The starting design was a 116-residue nanobody that sat against a VCBS repeat-containing protein from unclassified Candidatus Riflebacteria, touching it with all three CDRs and part of the framework. Every structure and binding effect I describe was computed rather than measured.

The target sequence: MKIITSALVLILTGFTTLAAQSPERSVIAELPHGKLVLERSIIPDGLAFNDRITLEQGNEAVEIFESEGRAIQQVIAEDLDGDGTSELLVQMDLGGSGGFREFELLQFKEGVYLPVWLDTGYVAGEASIADRDGSGQKRVYIQYADTEAEPQTEETAVFEFTGGTLQRVQGL

The starting nanobody: EVQLVESGGGLVQPGRSLTLSCAASGFWASDDHMGWYRQAPGKQRELVAAIKRSYTDYADSVKGRFTISRDNAKNSIYLQMNSLRPEDTALYYCAAFIGDYGRDYWGQGTQVTVSS

Co-folded model of the target and the binder:
């Protein structure tokens, strides 16, 4: 489903063996439909990042996310809508000295991961996913610095998965 | 529909200055995160500068030389580029994140070439 007029929804259909030579590899999660692998690399000019998330399924690996100059700091796999399949929350640093962070949510549908939510501009932003009120509903919490406050304060944005995407929870 | 239109790119000599502009139309929220990104041939796209409200973020390679600014009345952001170097040669993109839609928008880019 196309949600925006200028963005591309990229459906990745497979890779050659070239991606297997990345210098740093870590397993994010073991999911029923495959193993999620984060591959970190720094492009030779030093300041641009091209981190990748791949889904390994038997002998095949499919790139599902490319950071395109952003540094992936963590990937959280949690089932936010209760369908038995984990969504992926990707936390990224934009690569500048001011600490802006960006968050993207990917959902597994019909054999592919699709972007379903993006938010950015969180100074020192740090995400977590938890059921903090015991309701059975997991929510996304983004803690960040409110740089417009004097003195600077720490704030939290709270989101829940409804209507196929994340929506800000008012009053929390 | 949201559109972002960059302007101000061109060919300049090293050490000179250039100002890029990005005009938004169709929708604008004053708290939206906007920025300039660049991509040189054979390299990955990288952040140049970003702004949300009054807070700014710069790539280390441009800090002290480039300044991002915003004029909400004109739905525009700017990039003042001083002391340009051949390494600044790239296609420069304006991007905006519109929080109500949970997605980003990108311009088509404006070419900056720094050479003697």
């Amino acid at each position: 489903m196309k949600i925006i007029t200028s963005a591309l929804v990229l459906i990745l259909t497979g890779f050659t063996t070239l991606a297997a030579q990345s210098p740093e590899r870590s397993v994010i999660a073991e999911l029923p439909h495959g193993k999620l692998v984060l591959e970190r690399s720094i492009i030779p000019d030093g300041l641009a990042f091209n981190d990748r998330i791949t889904l390994e399924q038997g002998n095949e690996a499919v790139e599902i996310f490319e950071s395109e100059g952003r540094a992936i700091q963590q990937v959280i796999a949690e089932d936010l809508d209760g369908d038995g399949t984990s969504e992926l929350l990707v936390q990224m640093d934009l690569g500048g000295s001011g600490g802006f962070r960006e968050f993207e949510l990917l959902q597994f549908k019909e054999g592919v991961y699709l972007p379903v939510w993006l938010d950015t501009g969180y100074v020192a932003g740090e995400a977590s996913i938890a059921d903090r009120d015991g309701s059975g509903q997991k929510r996304v919490y983004i803690q960040y610095a409110d740089t417009e406050a004097e003195p600077q304060t720490e704030e939290t944005a709270v989101f829940e998965f409804t209507g196929g995407t994340l929506q800000r929870v008012q009053g929390l | 529909e949201v559109q972002l239109v960059e302007s101000g790119g061109g060919l300049v000599q090293p050490g000179r200055s250039l100002t890029l502009s990005c005009a938004a139309s169709g929708f604008w929220a004053s708290d939206d995160h906007m920025g300039w990104y660049r991509q040189a041939p054979g390299k990955q796209r990288e952040l140049v500068a970003a702004i949300k409200r009054s807070y700014t973020d710069y790539a280390d390679s441009v800090k002290g030389r480039f300044t991002i600014s915003r004029d909400n009345a004109k739905n525009s952001i700017y990039l003042q580029m001083n002391s340009l170097r051949p390494e600044d040669t790239a296609l420069y993109y304006c991007a905006a994140f519109i929080g109500d839609y949970g997605r980003d928008y990108w311009g088509q880019g404006t070419q900056v070439t720094v050479s003697s």

Residues are numbered sequentially along each chain, not by an antibody scheme. CDR2 lay along the target's glycine-rich loop, where the binder's Tyr55, Asp57 and Tyr58 made hydrogen bonds to the backbone. Several binder side chains gathered around the target's Phe100, while CDR3 rested on the target strand running from Leu118 to Thr120. This design was our first reference, and any candidate that outranked the reference took its place.

We began with Gly102→Met in CDR3, where the glycine shared a backbone hydrogen bond with the target's Leu118. In this variant, predicted recognition of the target was poorer, so glycine stayed. Methionine leaned on the target's Trp117, and hydrogen bonds appeared elsewhere, but these gains may not have made up for losing the bond to Leu118.

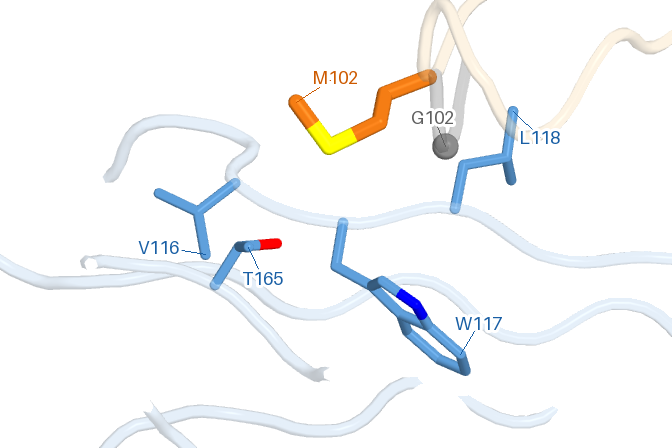
Gly102→Met beside the target's Trp117 and Leu118, with the old residue in gray, the new one in orange and target residues in blue. In every panel, a dashed line is a polar contact in that particular model; some don't hold up in repeat predictions, and the text doesn't count them.

Next came Lys52→Asn in CDR2, replacing a lysine that lay against the target's Phe100 and Gly121. The bottom line was far poorer predicted binding. This candidate could not be placed reliably on the target, so its contacts offered no explanation.

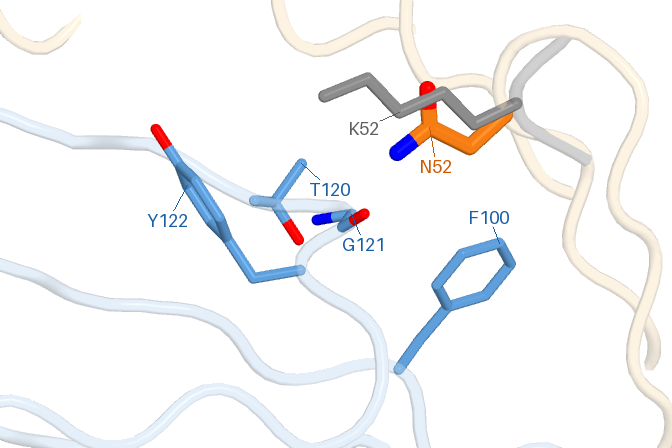
Lys52→Asn, with the variant laid onto the earlier design's pose, near the target's Phe100 and Gly121.

In CDR1, His33 touched the target's Phe100, Thr120 and Gly121. His33→Leu yielded a binder predicted to grip far more firmly, and it became the reference. Leucine kept the same neighbours, while the binder's Asp57 and Tyr58 gained hydrogen bonds to the glycine-rich loop and its Asp104 eased away from the target's Leu118. A nonpolar side chain probably suited the ring of Phe100 better than a polar imidazole, which is costly to withdraw from water.

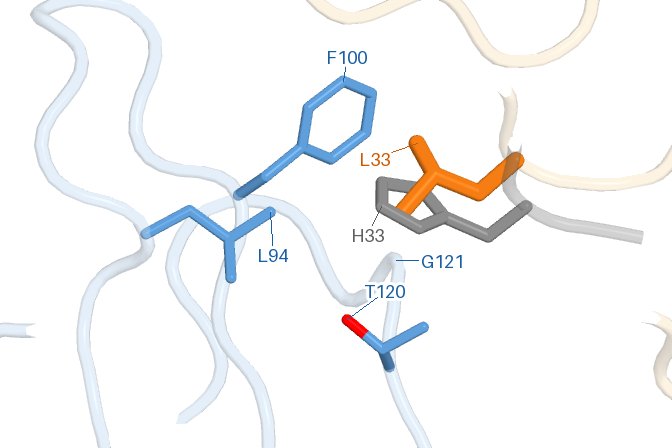
His33→Leu among the target's Leu94, Phe100, Thr120 and Gly121.

Asp104→Pro changed a CDR3 residue that now only grazed the target's Leu118. Introducing it sharply lowered the computed affinity, and the reference stood. The nanobody shifted, bringing proline against the target's Glu68 and Arg70. New polar contacts formed, but the binder's Phe97 left the target's Leu118 and Asp119. Proline's constrained backbone may have drawn CDR3 away from that strand.

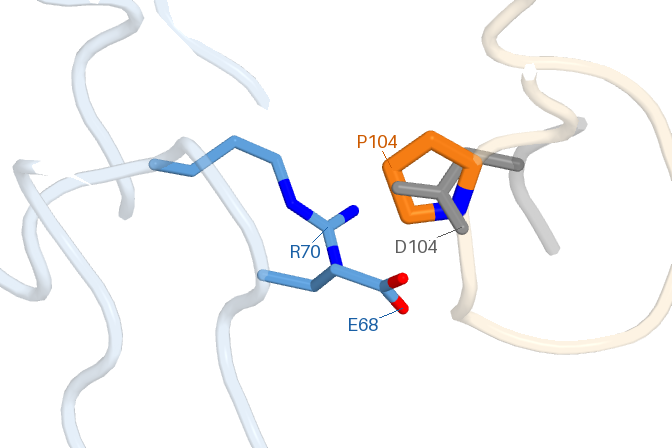
Asp104→Pro, with the old binder laid onto the new pose, beside the target's Glu68 and Arg70.

Back in CDR2, Ala50→Phe replaced a methyl group that touched the target's Phe100. Set against the reference, the variant was predicted to bind much more weakly. No dependable pose emerged, so I can only suggest that a second ring found too little room there.

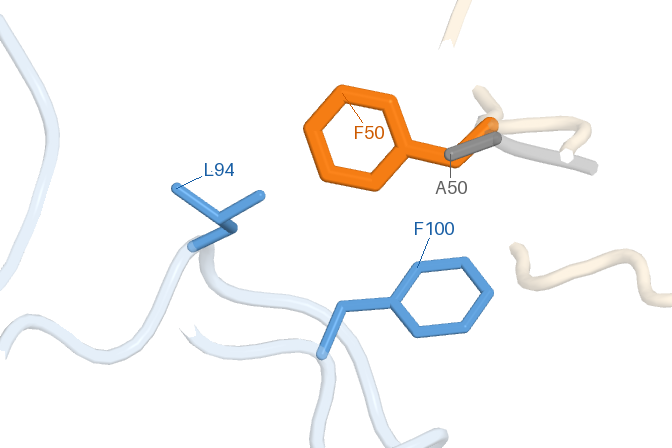
Ala50→Phe with the target's Leu94 and Phe100.

Lys52→Ser shortened the side chain lying over the target's Phe100 and Gly121. In this candidate, modelled recognition was far poorer. Serine reached only Phe100, and despite new contacts elsewhere, the binder's Asp57 lost a hydrogen bond and its Phe97 lost part of its footing. Taken with asparagine, this suggested that the position needed lysine's reach.

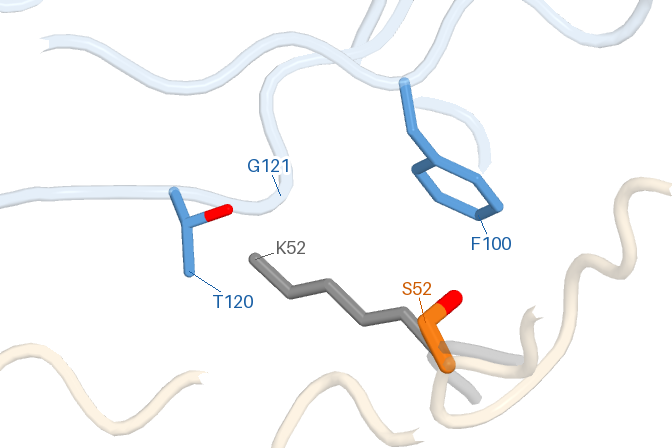
Lys52→Ser near the target's Phe100, Thr120 and Gly121.

Tyr101→Glu put a negative charge at a CDR3 position with no lasting contact to the target. The upshot was essentially unaffected binding in the prediction, so tyrosine remained. Glutamate found no steady partner either, which probably explained the indifference.

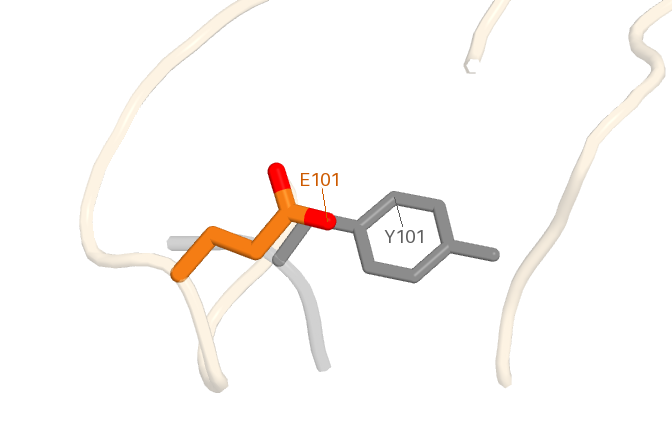
Tyr101→Glu, with no target residue close enough to be drawn.

Tyr55→Phe removed a hydroxyl from CDR2. That group bonded to the backbone of the target's Gly98, while the ring nestled among Gly98, Phe100, Val123 and Thr147. The resulting binder was expected to hold on far less firmly than the reference. Phenylalanine kept the ring contacts, but the hydrogen bond vanished, as did one from the binder's Asp57 to the target's Gly99. The hydroxyl apparently helped secure the loop, whose glycines offered little to hold except backbone.

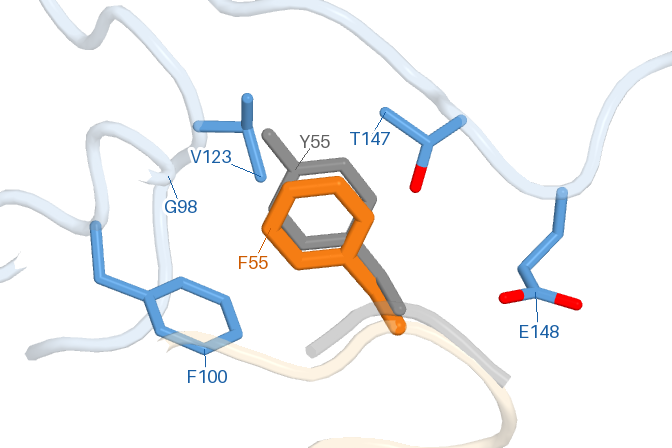
Tyr55→Phe among the target's Gly98, Phe100, Val123 and Thr147.

Trp28→Ile altered a CDR1 residue that had no consistent partner on the target. Introducing it raised the predicted affinity, and the new reference carried both Ile28 and Leu33. Isoleucine made no steady contact either, so the contacts did not explain the gain. An effect on the shape of CDR1 was one possibility.

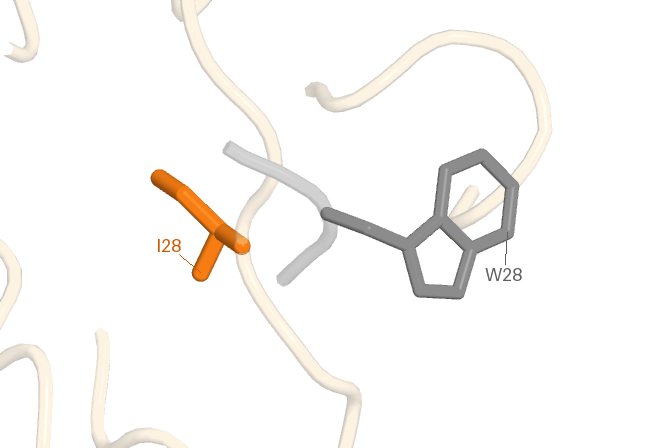
Trp28→Ile, with no target residue near enough to show.

Asp104→Trp placed a large aromatic group where aspartate merely brushed the target's Leu118. Compared with the reference, the variant bound more tightly in the model, and it was carried forward. Tryptophan formed a hydrogen bond with the target's Glu102 and rested on Thr120. Its indole could both donate to a carboxylate and cover neighbouring surface, which seemingly outweighed a lost salt bridge between the binder's Arg45 and the target's Glu68.

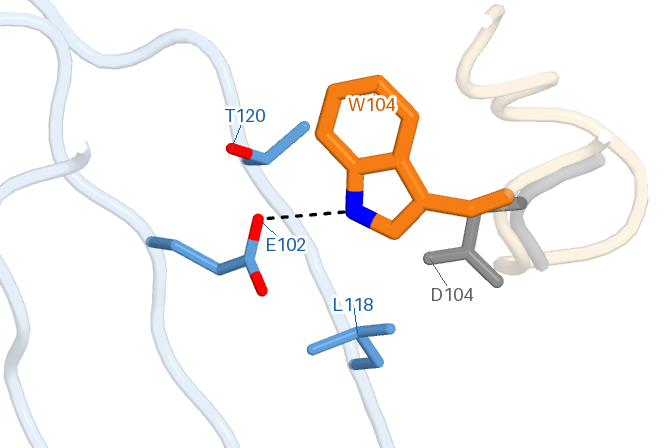
Asp104→Trp beside the target's Glu102, Leu118 and Thr120.

Trp104→Asn then exchanged that indole, with its contacts to the target's Glu102 and Thr120, for a small amide. Here predicted recognition was poorer. Asparagine only skimmed the target's Leu118. Although it too could donate a hydrogen bond, it was probably too short to reach Glu102.

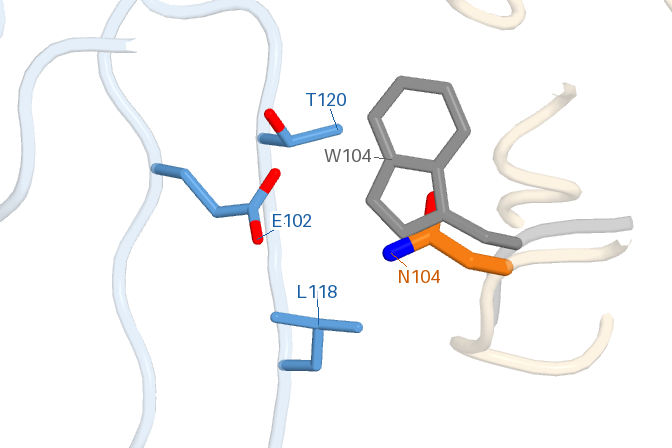
Trp104→Asn near the target's Glu102, Leu118 and Thr120.

Trp104→Ser offered a hydroxyl in place of the same ring, which in the reference still met the target's Glu102 and Thr120. The verdict was poorer computed binding, and tryptophan stayed. Serine lost both contacts and scarcely met the target's Leu118, again suggesting that polarity without reach was not enough.

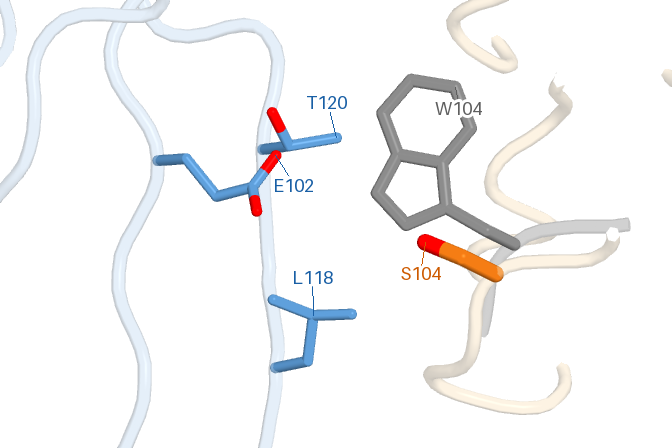
Trp104→Ser with the target's Glu102, Leu118 and Thr120.

Elsewhere in CDR3, Phe97 lay across the target's Leu118, Asp119 and Thr120. Phe97→Arg gave a binder with a far looser predicted grip than the reference. Arginine still touched Leu118 and Thr120, and even bonded to the backbone of Leu118, but it formed no salt bridge with Asp119 and lost contact with it. The binder's Lys52 also gave up a hydrogen bond it had been making to the backbone of the target's Gly121. A flat, nonpolar ring probably fitted this strand better than a flexible, charged chain.

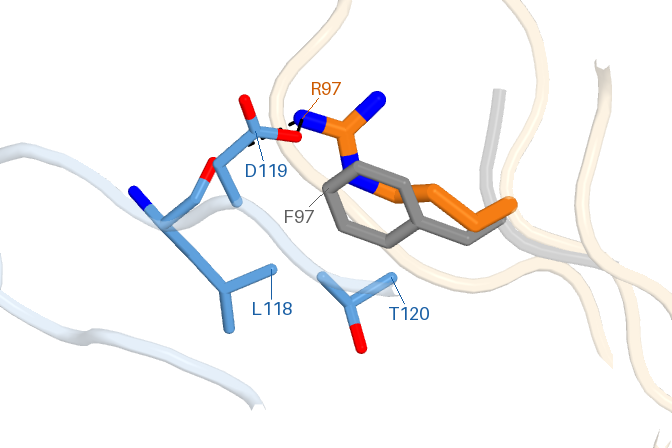
Phe97→Arg against the target's Leu118, Asp119 and Thr120.

Asp100→Ser removed a charge from a CDR3 residue that made no persistent contact with the target. Introducing it kept the expected affinity about the same, and the reference was unchanged. Serine likewise found no regular partner, consistent with a position that contributed little to the interface.

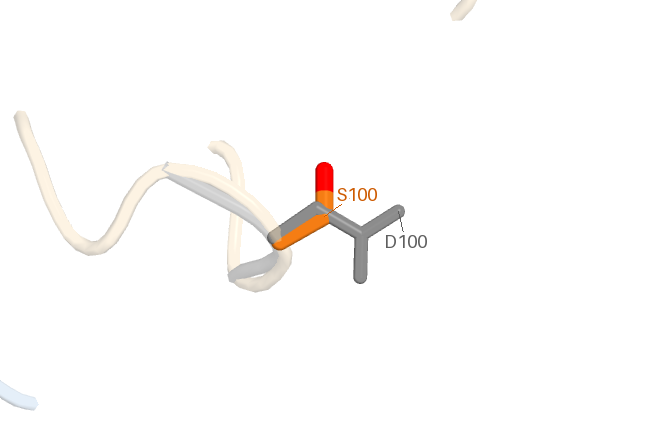
Asp100→Ser in the binder, with no target residue within drawing distance.

Gly102→Lys added a long, positive side chain where glycine by now only grazed the target's Leu118. Variant and reference were predicted to bind about equally, so glycine was retained. Lysine lay against the target's Asp119 and formed a salt bridge with it. The cost of ordering the side chain and shedding water may have cancelled that benefit.

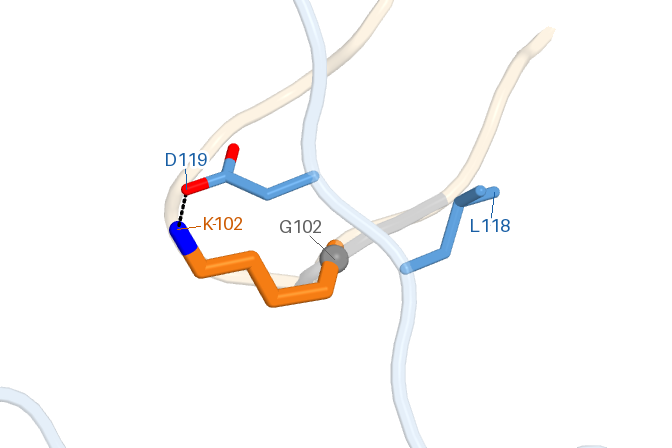
Gly102→Lys beside the target's Leu118 and Asp119.

The best design overall was therefore Trp28→Ile/His33→Leu/Asp104→Trp, which ranked far above the start in predicted binding and had a confidently modelled interface.

Its sequence: EVQLVESGGGLVQPGRSLTLSCAASGFIASDDLMGWYRQAPGKQRELVAAIKRSYTDYADSVKGRFTISRDNAKNSIYLQMNSLRPEDTALYYCAAFIGDYGRWYWGQGTQVTVSS

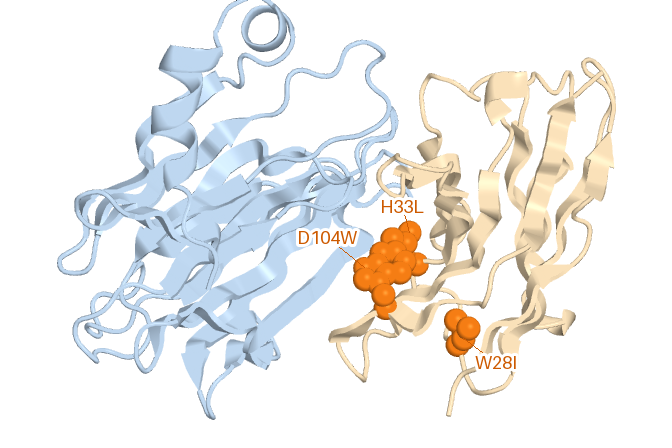
The whole final complex, with the target in pale blue, the binder in pale orange and the side chains of Trp28→Ile/His33→Leu/Asp104→Trp as orange spheres.

So what did this target want from a binder? Around the target's Phe100, the predictions favored a nonpolar leucine at binder position 33, a small alanine at 50 and a long lysine at 52. Along the glycine-rich loop they favored hydrogen bonds to the backbone, notably from the hydroxyl of the binder's Tyr55. Its neighbours Asp57 and Tyr58 bonded there too, though neither was varied. On the target's strands, they favored phenylalanine at binder position 97 and, at 104, a tryptophan able to reach the target's Glu102. Away from the contacts, isoleucine was preferred to tryptophan at 28, while binder positions 100 and 101 tolerated the substitutions tried.

The predictions argued against bulk at 50, short side chains at 52, loss of the hydroxyl at 55, arginine at 97, methionine at 102, and proline or small polar residues at 104. An added salt bridge or hydrogen bond did not by itself ensure better predicted binding, especially when existing contacts were lost along the way.